# Mutations in a minibinder against GreA

The target was the bacterial transcription elongation factor GreA.

Target sequence: MGKVQQLSPEAHQRLLDEHEDLTTRGRIDIAKKIETARELGDLSENGDYQAAKEEQGKMETRIAQLASILENAEIVSKTEVANDRVSLGSIVSLLYEGDSEPEKMLVGSIEEQRDGLDVLSPDSPLGEAIMGSSIGDAVTFEAPNGDLTVKIVDIEK

Starting binder sequence: SEEEEYEEMKEQLKELMKSKDPEVRDQGRMLFSGAEDMERFGASSKKLMRFVRMAKGLIEKLLRRAQ

Structure prediction before any mutation:
């Protein structure tokens, strides 16, 4: 059973755009670097050529990662957030028991990270526990040091 | 026409993929795959022509090296 990543429409479009950029502009730029290194008659090939090939390898790895995510993606609409319940793409404010300040987290995949918000996977114990919950709910989930309780103090889009 | 320029680029990339130089073949395959990806994802004519313009000089250099 393959893993399915749930993405907001915005995150999905962002990954599509990155994939297109890397497979077109990125590949052209790297090929230019490689060709330039080879035009010098290979006298400096070990340094410039090897650096360009290493950059190519890193870029091709990212391209493969993007292709895998896009091939296995399930797009989940943000309109469900307007129902006052935690859903994929929600920004939640959680108050852990014992804490005096709530924490903001974006419910989604790491590819949805934005503006310094921590990302909370819907597949994590906390993510699963709060999914579908409303503001004011207290939710208990399994953590490494035992069960913890959080209160949902705010839900944003 | 823009369609003719794009198809000509794809034919040039196929020619690079027949080169005896392994690096030229690899670059041709990668660029051709990028073009095919754009088609698969429905890229606009504008995006296709941008790719043609960005790649033109590089393809000319690679064709010369393929000799």
């Amino acid at each position: 059973m393959g893993k399915v990543q749930q993405l907001s429409p915005e995150a999905h479009q962002r990954l599509l755009d990155e994939h297109e950029d890397l497979t077109t502009r990125g590949r052209i730029d790297i090929a230019k670097k490689i060709e330039t290194a080879r035009e010098l008659g290979d006298l400096s090939e070990n340094g410039d050529y090897q650096a360009a090939k290493e950059e190519q390898g890193k870029m091709e790895t990212r391209i493969a990662q993007l292709a895998s995510i896009l091939e296995n993606a399930e797009i989940v609409s943000k309109t469900e957030v307007a129902n006052d319940r935690v859903s994929l793409g929600s920004i939640v404010s959680l108050l852990y028991e014992g804490d005096s300040e709530p924490e903001k987290m974006l419910v989604g995949s790491i590819e949805e990270q934005r503006d310094g918000l921590d990302v909370l996977s819907p597949d994590s114990p906390l993510g699963e526990a709060i999914m579908g919950s409303s503001i004011g709910d207290a939710v208990t989930f399994e953590a490494p040091n035992g069960d913890l309780t959080v209160k949902i103090v705010d839900i944003e889009k | 026409s823009e369609e003719e320029e794009y198809e000509e680029m794809k034919e040039q990339l196929k020619e690079l993929m027949k080169s005896k130089d392994p690096e030229v073949r690899d670059q041709g395959r990668m660029l051709f795959s990028g073009a095919e990806d754009m088609e698969r994802f429905g890229a606009s004519s504008k995006k296709l022509m941008r790719f043609v313009r960005m790649a033109k000089g590089l393809i000319e250099k690679l064709l010369r090296r393929a000799q």

All structures and outcomes described here were predicted by computation, and none was measured in an assay.

## M54G

The first candidate carried M54G in the binder's third helix and was a poorer predicted binder than the starting design. The methionine had rested against target R25 and I28, whereas glycine only grazed I28 and K32. Losing a hydrophobic side chain there may have cost useful packing, although contacts also shifted along the second helix. The starting design remained the template, the leading design on which each candidate was built and against which it was judged.

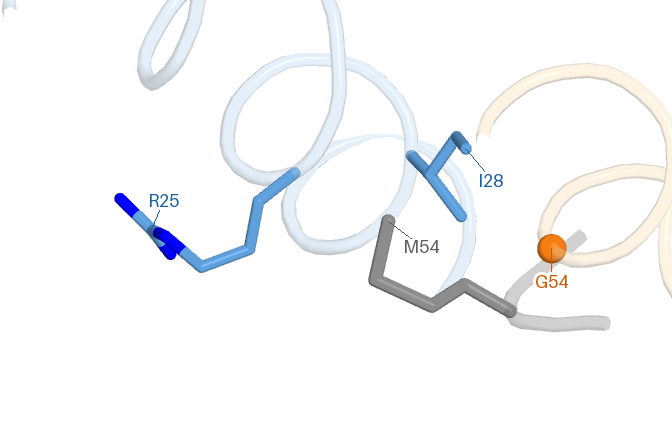
M54G beside target R25 and I28, with the old side chain in gray, the new residue in orange and the target's residues in blue. In every panel, a dashed line is a polar contact in that particular model; a bond that most other predictions lack is treated as absent in the text.

## E2D and L48K

Combining E2D and L48K left predicted binding essentially unchanged. Neither binder position, in the first and third helices respectively, held a steady contact with GreA before or after, which probably explains the tolerance. The template was kept.

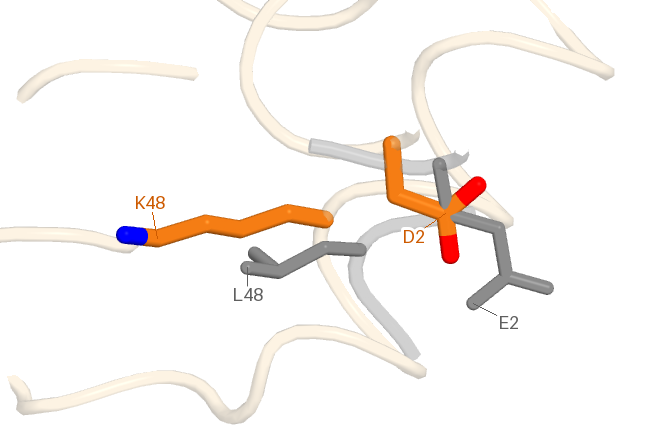
E2D and L48K, with no target residue near enough to be drawn.

## D21F and G34A

The pair D21F and G34A was computed to be strongly unfavorable, and was set aside. The model could no longer place the binder reliably. In the template, loop residue D21 formed a salt bridge with target R38, which phenylalanine cannot make. G34, in the second helix, lay just within reach of target T23, T24 and R27, where even a methyl group might crowd the interface. Either mutation could have been responsible.

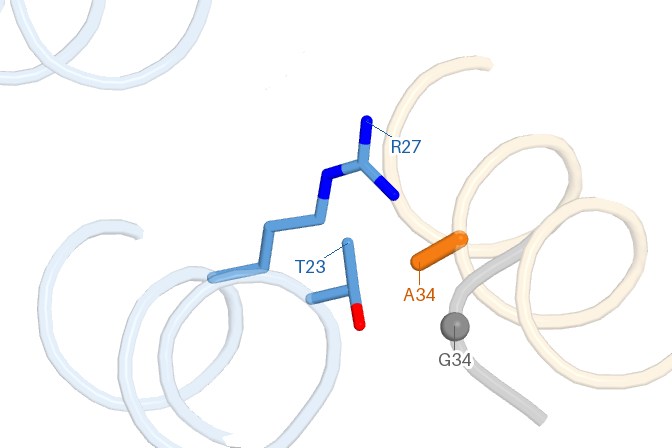
G34A near target T23 and R27.

## K47E and R65H

With K47E and R65H, both in the third helix, the candidate was less likely to bind, by the model. Binder K47 had formed a salt bridge with target E20, and glutamate put like charges together instead. H65 hydrogen-bonded to target E35 but gave up the arginine's salt bridge to that residue. Both changes plausibly weakened the electrostatic match, though their effects could not be separated. Neither was kept.

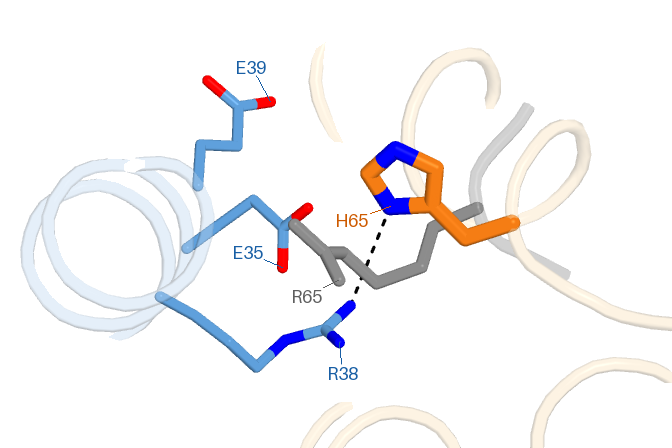
R65H with target E35, R38 and E39.

## K47M and F51E

K47M together with F51E gave a much poorer predicted binder, and the template stood. No dependable binding arrangement emerged. Methionine removed the charge that had paired with target E20, while glutamate replaced an aromatic ring lying against target T24 and I28. Burying a carboxylate beside isoleucine is generally costly, making F51E a reasonable suspect, but it was not tested alone.

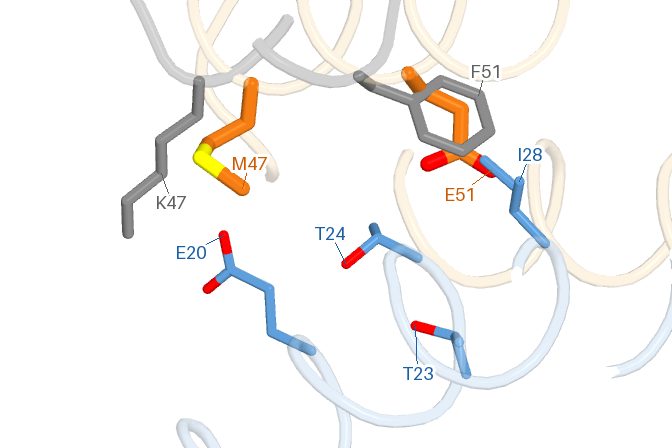
F51E and K47M with target E20, T23, T24 and I28.

## S33A

On its own, S33A was computed to be neutral and was not adopted. Serine and alanine at this second-helix position both made only glancing contact with target R27, suggesting that the hydroxyl contributed little.

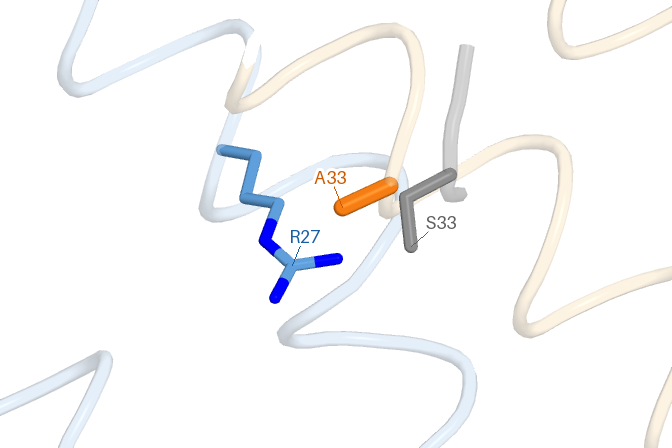
S33A beside target R27.

## Q27L and R40K

Two second-helix mutations, Q27L and R40K, produced a better predicted binder. Binder Q27 had touched target A31, and leucine extended the contact to I34, a good chemical match for these nonpolar side chains. K40 formed a salt bridge with target E71, where arginine had made no lasting contact. Either mutation, or both, could account for the gain.

Binder D37 also paired with target R27, but that bridge had appeared in poorer and neutral candidates too. This candidate became the template.

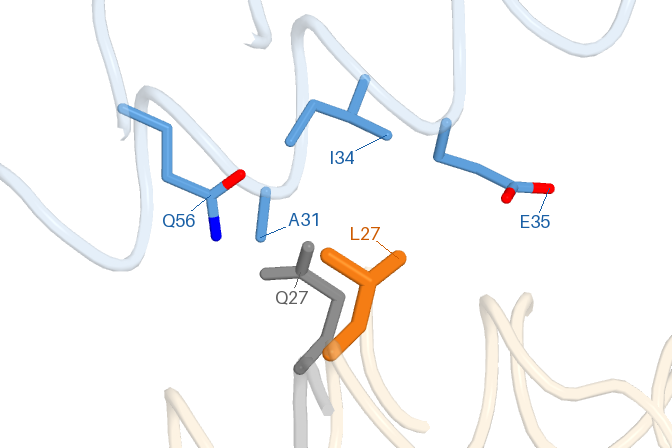
Q27L among target A31, I34, E35 and Q56.

## K47I

By the model, K47I left the design about as likely to bind as before. Isoleucine stayed against target E20 without the lysine's salt bridge, while binder D26 gained a bridge to target K53. A positive charge at binder position 47 therefore seemed dispensable, adding to the suspicion that F51E had driven the earlier loss. The template retained lysine.

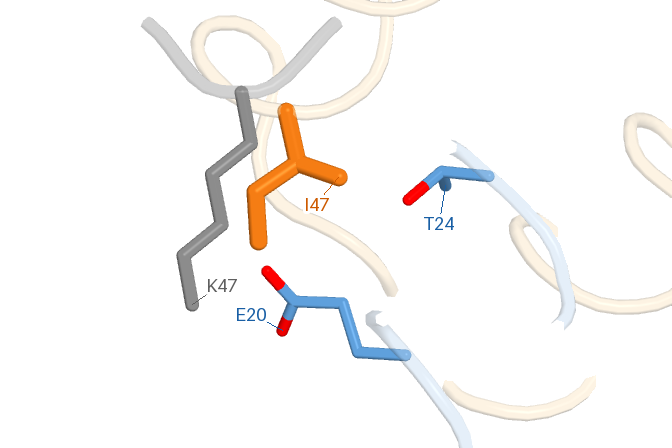
K47I near target E20 and T24.

## E23N and K47R

The combination of E23N and K47R was computed to be unfavorable and was not carried forward. R47 preserved the salt bridge with target E20, so the greater disturbance appeared to lie at position 23, in the binder's second helix. Glutamate there had contacted target I34 and R38, hydrogen-bonded to Y49 and paired with K53. The shorter, neutral asparagine kept only the R38 contact and found a hydrogen bond to E35. Binder D21 also lost its bridge to target R38.

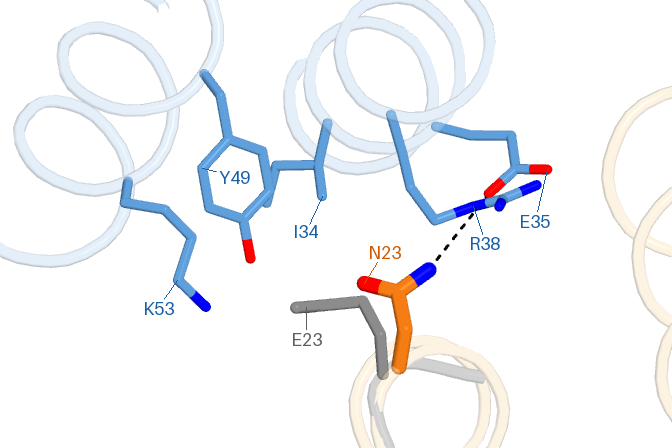
E23N with target I34, E35, R38, Y49 and K53.

## F41Y and K47T

Introducing F41Y and K47T made the design more likely to bind, by the model. In the binder's second helix, tyrosine kept the phenylalanine's contacts with target L16 and H19 and also reached L70. Threonine lay against target E20 without a salt bridge, again suggesting that the charge was unnecessary. Broader aromatic contact may have helped, as may a small polar neighbor for the glutamate, but neither was isolated. Both mutations entered the template.

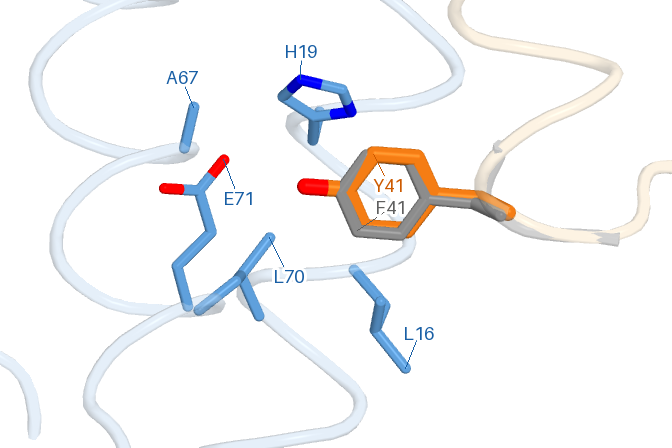
F41Y with target L16, H19, A67, L70 and E71.

## E23W and R65H

A poorer predicted binder resulted from E23W with R65H, and the template was unchanged. Tryptophan lay against target R38, L43 and Y49, but sacrificed the glutamate's hydrogen bond to Y49, salt bridge to K53 and contact with I34. H65 exchanged the salt bridge with target E35 for hydrogen bonds to E35 and R38. Added bulk and neutral hydrogen bonds apparently did not make up for the lost charge pairs, although the share of each mutation was unknown.

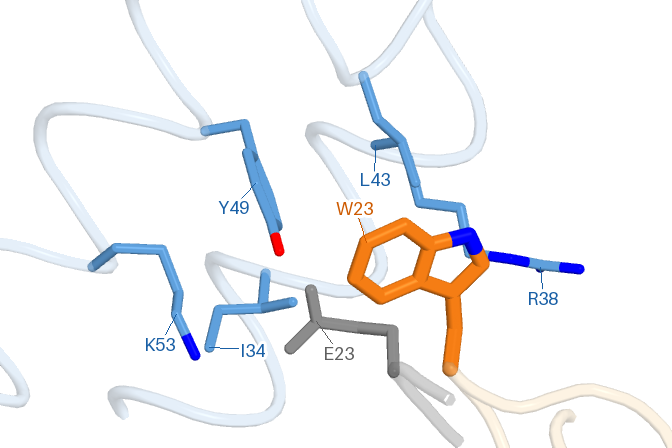
E23W among target I34, R38, L43, Y49 and K53.

## D37E and M54F

D37E paired with M54F was far less likely to bind, by the model, and was discarded. In the second helix, the longer E37 kept the salt bridge to target R27 but lost the aspartate's contacts with H19 and T23. F54 kept contact with target I28 and a backbone hydrogen bond to K32, but no longer touched R25. Both side chains were larger and may have fitted less well, though these modest contact changes did not fully explain so large a decline.

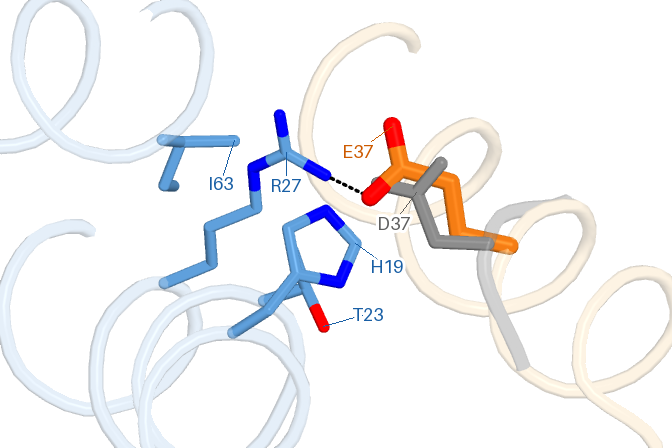
D37E with target H19, T23, R27 and I63.

## M30L

The single mutation M30L, in the second helix, was computed to be favorable and joined the template. Leucine remained against target R27 and A31 while giving up the methionine's contact with Q56, and neighboring binder L31 gained contact with target A31. Meanwhile, binder E23 lost its bridge to target K53, and binder Y41 drew away from target L16 and L70. The contacts alone thus did not explain the gain. Leucine's compact, less flexible side chain may simply have suited the site better.

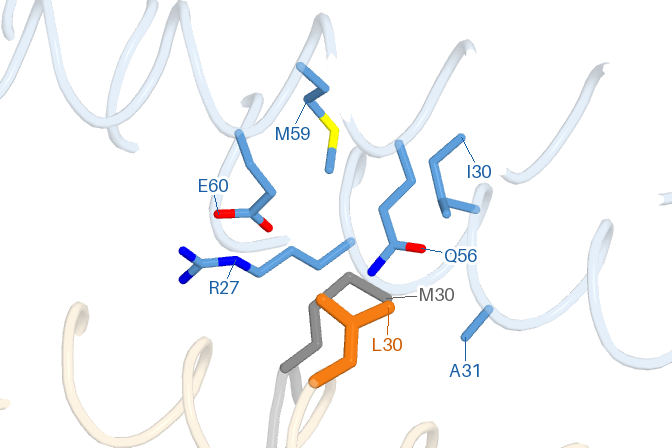
M30L with target R27, I30, A31, Q56, M59 and E60.

## K18R and K46V

Predicted binding was much the same with K18R and K46V, which were not retained. These binder positions, in the first and third helices, had no persistent contact with GreA in either form.

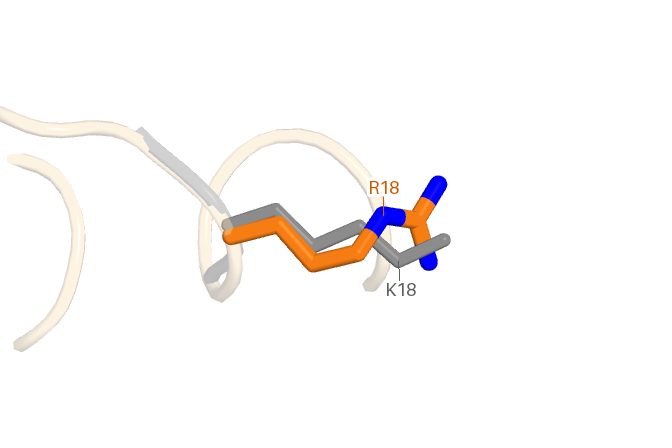
K18R, with no target residue within drawing range.

## S33A and R53E

S33A combined with R53E was neither a better nor a poorer predicted binder, so the template stayed. Binder residue 33 now hydrogen-bonded to target R27 through a backbone interaction, which alanine preserved. The charge reversal at position 53, in the third helix, involved no steady target contact.

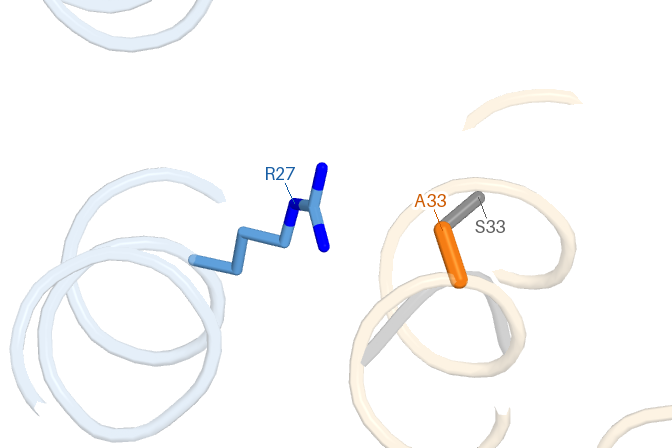
S33A next to target R27.

## S33A and M54G

Together, S33A and M54G were computed to be roughly neutral and were not adopted. Glycine lost the methionine's contacts with target R25 and I28, but the backbone hydrogen bond to K32 persisted, and binder E23 regained its bridge to target K53. Since M54G had been unfavorable in the starting design, the value of the methionine appeared to depend on context. The revised interface may have relied on it less.

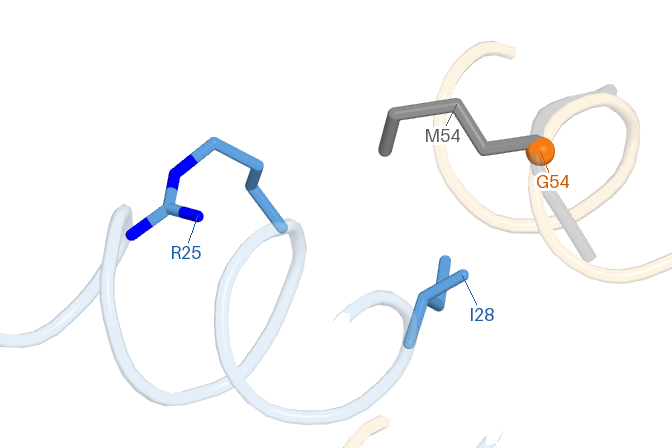
M54G near target R25 and I28.

## The resulting design

The best design overall carried Q27L, M30L, R40K, F41Y and K47T. It was a far better predicted binder than the starting design, with a confidently modelled interface.

Final binder sequence: SEEEEYEEMKEQLKELMKSKDPEVRDLGRLLFSGAEDMEKYGASSKTLMRFVRMAKGLIEKLLRRAQ

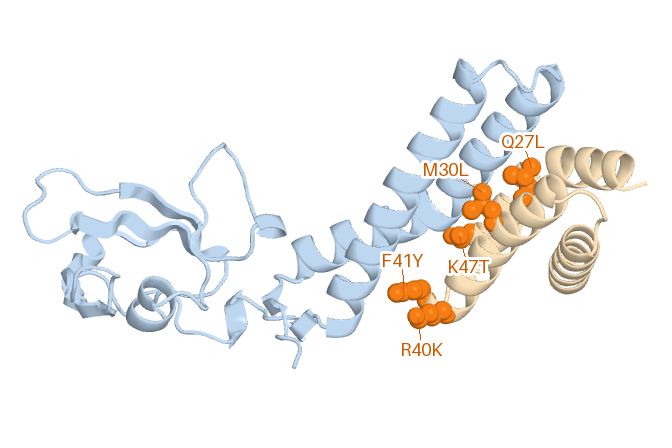
The whole final complex, with GreA in pale blue, the binder in pale orange and the side chains that differ from the start as orange spheres.

## What GreA wants from a binder

The predictions favored a nonpolar center, supplied by the binder's second and third helices and laid across target T24, I28, A31 and I34. Binder L27, L30 and L31 gathered around target A31, while M38, F51, M54, A55 and L58 covered the stretch from T24 to E35. Leucine at position 30 was the only gain traced to a single mutation.

Around this center, the favored design placed polar and charged side chains opposite suitable partners. Binder E23 hydrogen-bonded to target Y49, D37 paired with target R27, and K40, K61 and R65 met target E71, E39 and E35, respectively. Aromatic Y41 rested against target H19. Position 47 needed no positive charge, and threonine there hydrogen-bonded to target E20.

The predictions argued for caution with acidic residues at binder positions 47 and 51, larger side chains at 34, 37 and 54, and replacement of D21, E23 or R65, although each of these warnings came from paired mutations. The changes tried at positions 2, 18, 33, 46, 48 and 53 offered no predicted benefit. The model favored well-fitted hydrophobic side chains over GreA's nonpolar patch, bordered by complementary charges.